Side-chain changes in a minibinder against ribosomal protein mL53

The target is the large ribosomal subunit protein mL53 from Zoopagales.

Target sequence: MTSIVRHLTQVTATIPSMHRGNKSCRVFLARIMTDEALRSNPTCKFQVNLVDDIQQASQLHVVFRDGLKMDLATASMKPEEILEAVGKHARKLQDKADAMG

Starting binder sequence: GEERRRHRKERRYLLKIFLSSLVIDMKDLLAMEKKGGEDEAEEIEEIKEELAEEYRDYYNFGRANGFSKEEIEEILRELFAQQ

Folding the sequences together gives this model.
């Protein structure tokens, strides 16, 4: 969990304010935004946009420290699927960092 | 300092957002239990388990960000009493 945040520069979530999307985006944020993770990478920007549009599906925008941008339609994903999608690239960056040391 | 106070204020705001979403679903479940009777008991129990898991995630978020059990429960009580 905490290793994911080390490789991010931005996390932007767009969430329907009256639970009009699934819960996965909120759960994902709750699982990754620990005090330890945020201390390990204080430059990562977290932004949560609450929208009143009942037609708006939840969305997650993630930018990695290598510049990769990932947009996830989180309304159709389980929290574990979101974690896996983001974690896959984060593990790739971690493996690269480990090989350099 | 001012940045630490702002940081904690932002985390309390997020915790409140997460818990308010949960409270809405909890109120829906309570209405379902009152109306549903025995025919829907299995579905109700499954929903209870899903909500408990979601609460655990938000509770862990609150604890990991420096909020006590009492503070988290106070926010939950405030939200549940609203509307």
């Amino acid at each position: 969990m905490t290793s994911i945040v080390r490789h991010l520069t931005q996390v932007t979530a767009t969430i329907p304010s009256m639970h009009r999307g699934n819960k996965s985006c909120r759960v994902f944020l709750a699982r990754i935004m620990t005090d330890e993770a945020l201390r390990s990478n204080p430059t990562c920007k977290f932004q949560v946009n609450l929208v009143d549009d009942i037609q708006q599906a939840s969305q997650l925008h993630v930018v990695f420290r290598d510049g990769l941008k990932m947009d996830l339609a989180t309304a159709s994903m389980k929290p574990e699927e979101i974690l896996e999608a983001v974690g896959k690239h984060a593990r790739k960056l971690q493996d690269k960092a480990d090989a350099m040391g | 300092g001012e940045e630490r106070r702002r940081h904690r204020k932002e985390r309390r705001y997020l915790l409140k957002i997460f818990l308010s979403s949960l409270v809405i679903d909890m109120k829906d479940l309570l209405a379902m239990e009152k109306k549903g009777g025995e025919d829907e008991a299995e579905e109700i129990e499954e929903i209870k388990e899903e909500l408990a898991e979601e609460y655990r995630d938000y509770y862990n978020f609150g604890r990991a960000n420096g909020f006590s059990k009492e503070e988290i429960e106070e926010i939950l009580r405030e939200l549940f009493a609203q509307q």

Every structure and outcome described here is a computed prediction, and none rests on a binding measurement.

The first mutant, p.Asp25Glu, lengthens an acidic residue in binder helix 1 that only grazes target His19. It outperforms the starting design in silico and becomes the template. Glu25 brushes both His19 and Arg20, and binder Arg11 gains a salt bridge to target Asp35. The longer side chain may bring its charge nearer this basic target loop.

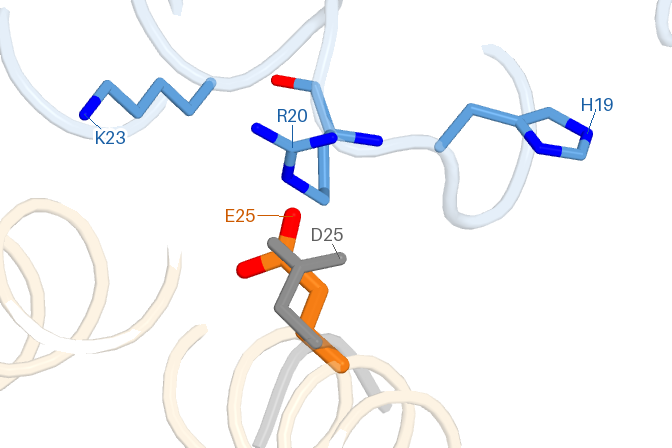
The change p.Asp25Glu beside target His19, Arg20 and Lys23, with the old side chain gray, the new one orange and target residues blue. Only one of the repeated predictions is pictured each time, with dashes for its possible hydrogen bonds; only those that persist from model to model count as bonds in the text.

In p.Ile17Val/p.Glu25Asp, the helix 1 residue resting on target Leu50 is shortened, and the glutamate near His19 and Arg20 reverts. This mutant underperforms the template in silico. Val17 still meets Leu50, whereas Asp25 has no stable partner. Undoing the earlier gain probably contributes, leaving the effect of valine unresolved.

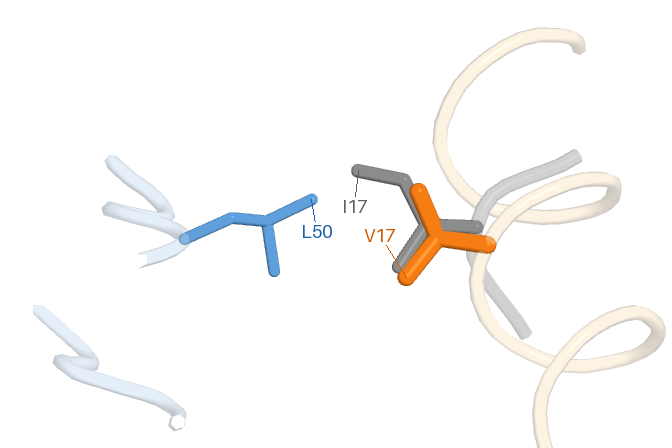
The change p.Ile17Val with target Leu50.

Binder Phe18, in helix 1, lies against Arg26, Leu29 and Ala30 of a target helix. Enlarging it with p.Phe18Trp gives a mutant that underperforms by a wide margin in silico. Tryptophan touches the same residues, but binder Ser21 no longer leans on target Arg26. The larger ring may crowd a site suited to phenylalanine.

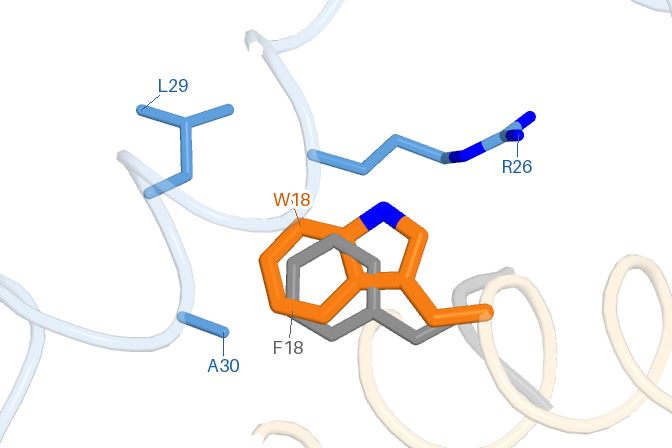
The change p.Phe18Trp with target Arg26, Leu29 and Ala30.

The change p.Phe18Tyr adds a hydroxyl to that same ring. In silico, this mutant also greatly underperforms. Tyr18 keeps target Arg26 and Ala30 but loses Leu29, and a new salt bridge from binder Glu54 to target Lys23 does not compensate. Both replacements add bulk and a polar group, which this site appears to tolerate poorly.

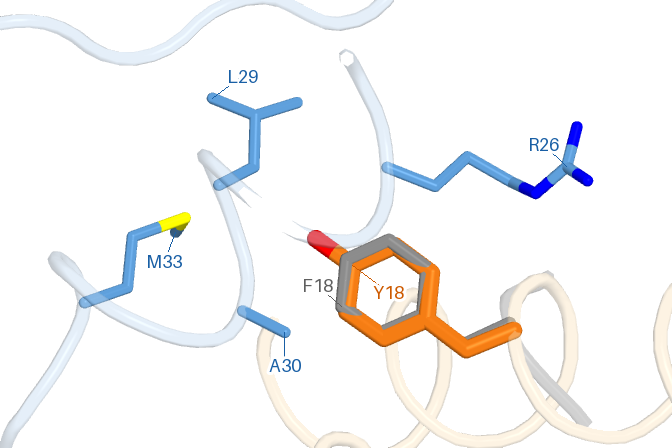
The change p.Phe18Tyr with target Arg26, Leu29, Ala30 and Met33.

The mutant p.Ser20Lys/p.Val23Ile alters two helix 1 residues that make no lasting contact with the target. It performs on a par with the template in silico and is not retained. Neither new side chain engages the target, which probably explains the indifference.

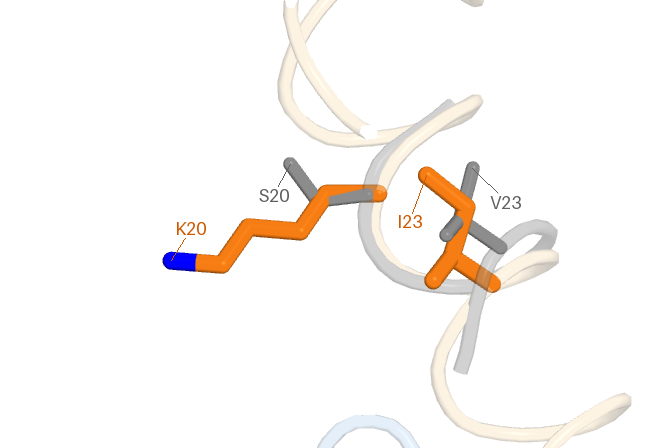
The changes p.Ser20Lys/p.Val23Ile, with no target residue near enough to draw.

In p.Ile24Phe/p.Phe61Leu, a ring is added at a helix 1 position that skims target Met18, and another is removed from helix 2, where it covers target Ala30 and Met33. The pair underperforms severely in silico. Phe24 settles against Met18, and Leu61 keeps both neighbors. Leucine may cover this nonpolar patch less fully, or Phe24 may fit awkwardly; the two effects cannot be separated.

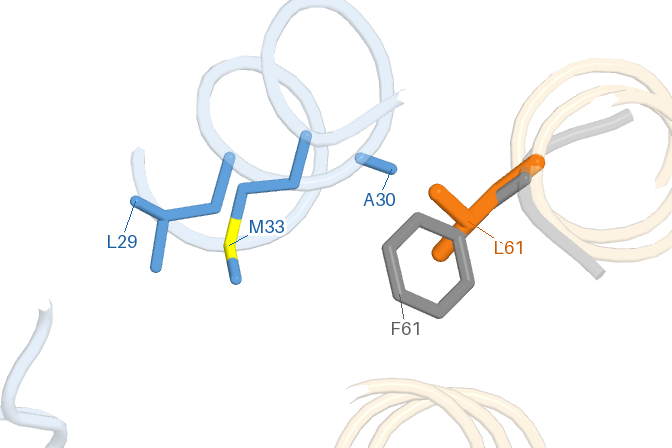
The change p.Phe61Leu with target Leu29, Ala30 and Met33.

Binder Arg11, in helix 1, forms a salt bridge with target Asp35 and lies along Leu38. With p.Arg11Lys, the design underperforms the template in silico. Lysine keeps the charge, yet here it misses Asp35 and only brushes Leu38. Arginine's longer reach and broad guanidinium group may serve both partners more readily.

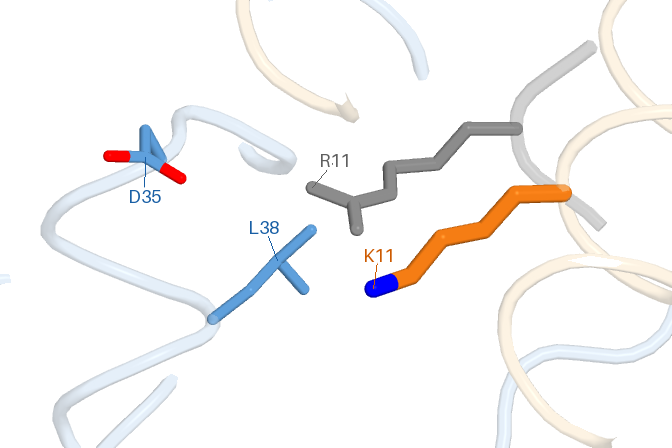
The change p.Arg11Lys with target Asp35 and Leu38.

The change p.Glu54Asn neutralizes and shortens a helix 2 residue that rests on target Lys23 and pairs with Arg26. Marked underperformance follows in silico. Asn54 stays beside Lys23, but the salt bridge disappears, as does the hydrogen bond from binder Tyr58 to Arg26. Although binder Glu25 now pairs with Lys23, the result suggests that Glu54 is needed to hold Arg26 in place.

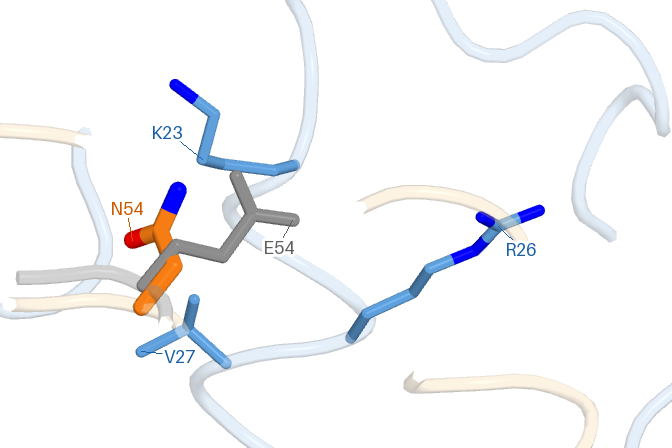
The change p.Glu54Asn with target Lys23, Arg26 and Val27.

The mutant p.Arg11Lys/p.Leu14Ala again replaces the arginine that meets target Asp35 and Leu38, and also trims a helix 1 leucine seated between target Met33 and Val48. It heavily underperforms in silico. This time Lys11 keeps both partners, while Ala14 makes only faint contact with Met33. The deficit exceeds that of lysine alone, pointing to lost hydrophobic packing at position 14.

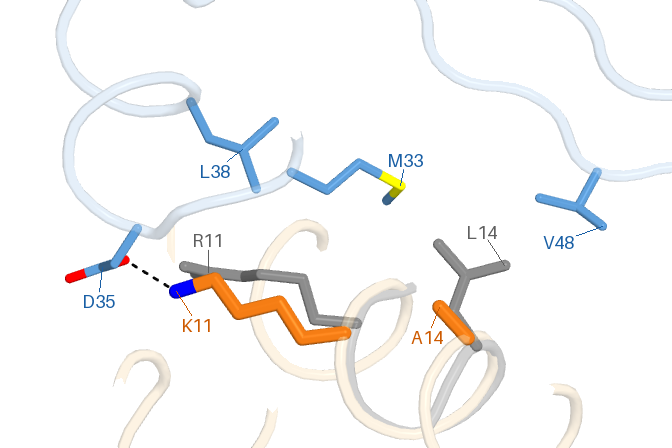
The changes p.Arg11Lys/p.Leu14Ala with target Met33, Asp35, Leu38 and Val48.

On its own, p.Leu14Ala removes the same bulk from between target Met33 and Val48. This mutant, too, substantially underperforms the template in silico. Alanine scarcely reaches Val48, and binder Arg11 loses its bridge to target Asp35. The single change is thus enough for a large loss, probably because a methyl group leaves the hydrophobic site unfilled.

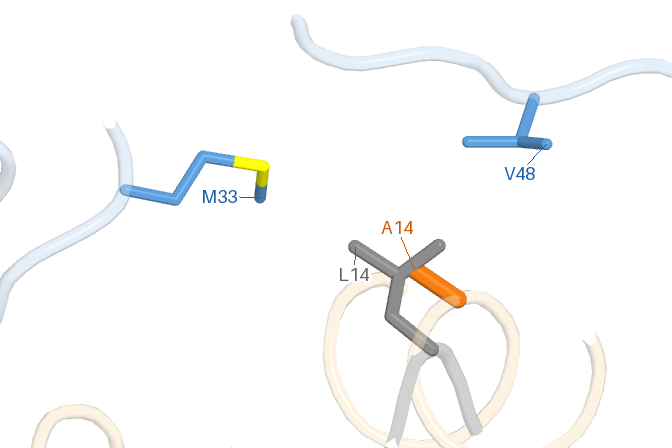
The change p.Leu14Ala with target Met33 and Val48.

Binder Asn65, in helix 2, hydrogen-bonds to the backbone of target Met33 and Asp35 and touches Thr34. Its acidic counterpart, p.Asn65Asp, underperforms sharply in silico. Asp65 keeps the backbone bond to Asp35 but loses the one to Met33, and sits close to the Asp35 carboxylate. Charge repulsion and the loss of a side-chain hydrogen-bond donor are the likely costs.

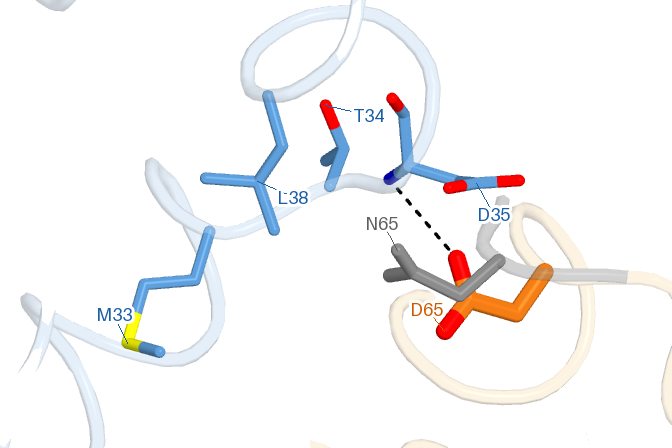
The change p.Asn65Asp with target Met33, Thr34, Asp35 and Leu38.

In p.Ser21Gly/p.Ala64Ser, a helix 1 serine that hydrogen-bonds to target Arg26 loses its side chain. The other change adds a hydroxyl to a helix 2 alanine that touches target Thr34 and shares a backbone hydrogen bond with Asp35. The mutant outperforms the template in silico, and both changes are carried forward. Gly21 hardly meets Arg26, and Ser64 stays against Thr34 without the backbone bond. Elsewhere, binder Asp57 and Asn65 settle against target Arg31 and Asp35, respectively. These contacts do not clearly explain the gain, and neither change can be credited alone.

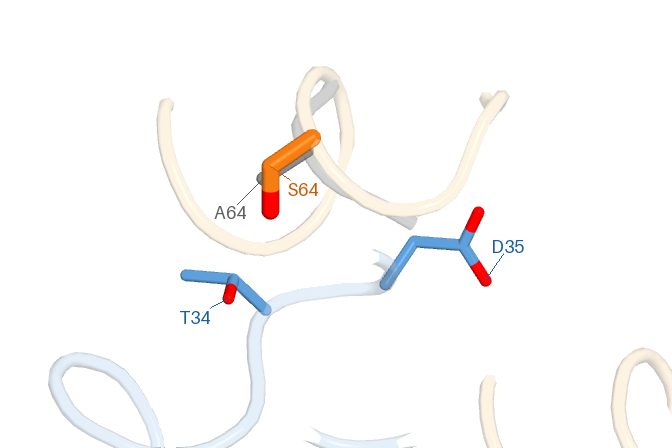
The change p.Ala64Ser with target Thr34 and Asp35.

The change p.Asn65His puts an imidazole in place of the amide bonded to the backbone of target Met33 and Asp35. In silico the mutant outperforms the template, which it replaces. His65 keeps the bond to Met33 and lies against Asp35, whose backbone now bonds to binder Ser64. Like asparagine and unlike aspartate, histidine can donate a hydrogen bond without bringing negative charge, and its ring may fit this surface better.

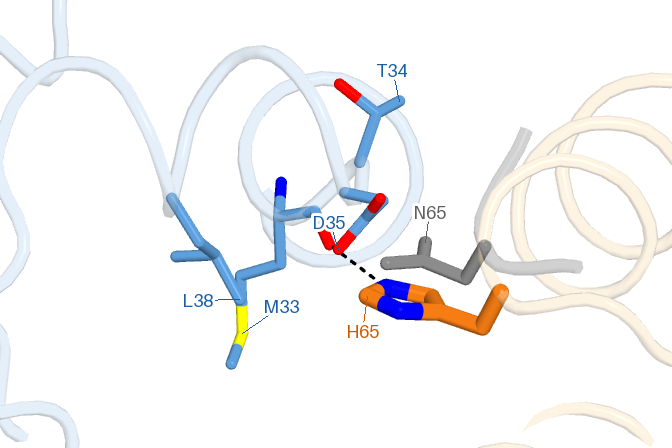
The change p.Asn65His with target Met33, Thr34, Asp35 and Leu38.

Binder Tyr58, in helix 2, hydrogen-bonds to target Arg26 and spreads across Arg26, Val27 and Ala30. The mutant p.Tyr58Trp underperforms in silico, and the gap is large. Trp58 retains only Ala30. The indole lacks tyrosine's hydroxyl and seems unable to lie along the target helix in the same way.

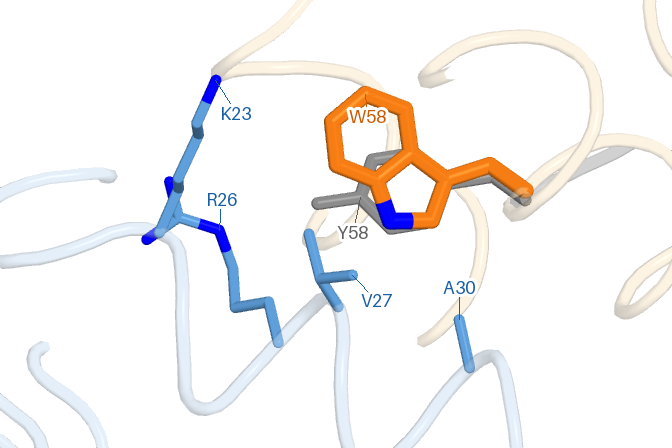
The change p.Tyr58Trp with target Lys23, Arg26, Val27 and Ala30.

Near the binder's N terminus, p.Glu2Asp shortens a residue with no persistent target partner. Performance in silico is essentially unchanged, and the template stands. Asp2 likewise stays clear of the target, so its length probably matters little.

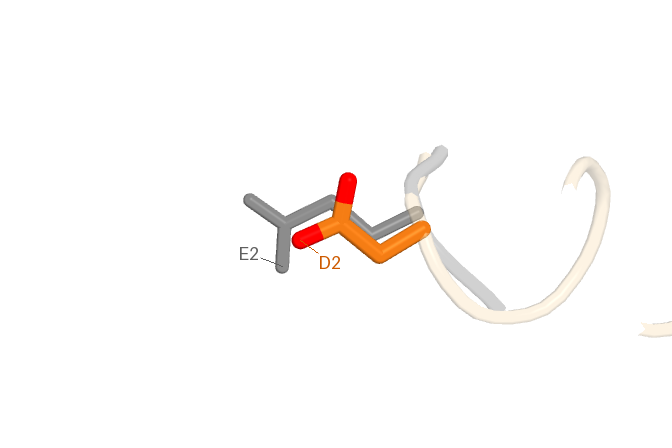
The change p.Glu2Asp, with no target residue near enough to draw.

The mutant p.Ile24Gly/p.Arg56Gln strips the side chain that rests against target Arg20 and neutralizes a helix 2 arginine outside the interface. It roughly matches the template in silico and is not adopted. Gly24 grazes target His19, Gln56 finds no partner, and binder Asp28 gains a hydrogen bond to His19. The Ile24 contact may be dispensable, or its loss may be offset.

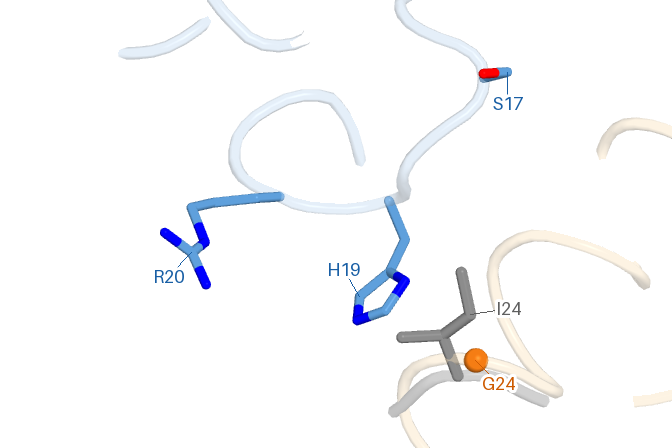
The change p.Ile24Gly with target Ser17, His19 and Arg20.

The best design overall is p.Ser21Gly/p.Asp25Glu/p.Ala64Ser/p.Asn65His, which far outperforms the starting design in silico and has a confidently predicted interface.

Final binder sequence: GEERRRHRKERRYLLKIFLSGLVIEMKDLLAMEKKGGEDEAEEIEEIKEELAEEYRDYYNFGRSHGFSKEEIEEILRELFAQQ

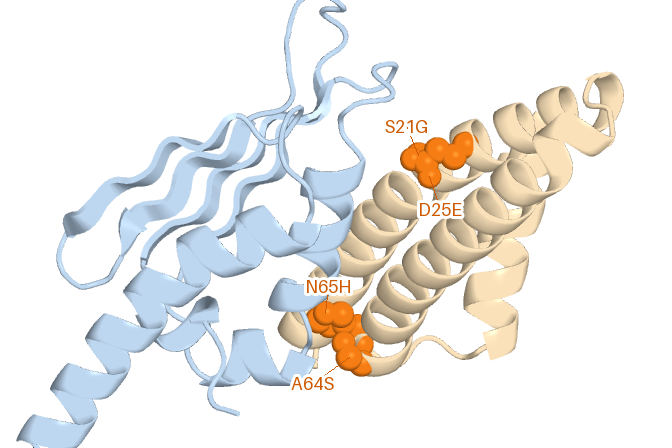
The final complex, with the target pale blue, the binder pale orange and side chains that differ from the start as orange spheres.

The predictions favor a binder with a closely fitted hydrophobic core: Leu14 against target Met33 and Val48, Phe18 against Arg26, Leu29 and Ala30, and Tyr58 along Arg26, Val27 and Ala30 with its hydroxyl available to Arg26. Binder Ile17 on target Leu50 and Phe61 on Ala30 and Met33 extend this surface, although neither is tested alone.

Around the core, the target's basic residues favor acidic partners. In the final model, binder Glu54 and Glu25 pair with target Arg26, Asp57 with Arg31, and Asp28 with Arg20. Near target Met33 to Asp35, the preference is for a hydrogen-bond donor at binder position 65, best of those tried histidine, with Ser64 alongside. Arginine fares better than lysine at position 11, though its bridge to Asp35 is absent from the final model.

The predictions disfavor shrinking binder Leu14 to alanine, enlarging the rings at 18 or 58, replacing Glu54 with a shorter neutral residue, and placing an acid at 65 beside target Asp35. The changes tried at binder positions 2, 20, 23 and 56, away from the interface, show little predicted effect.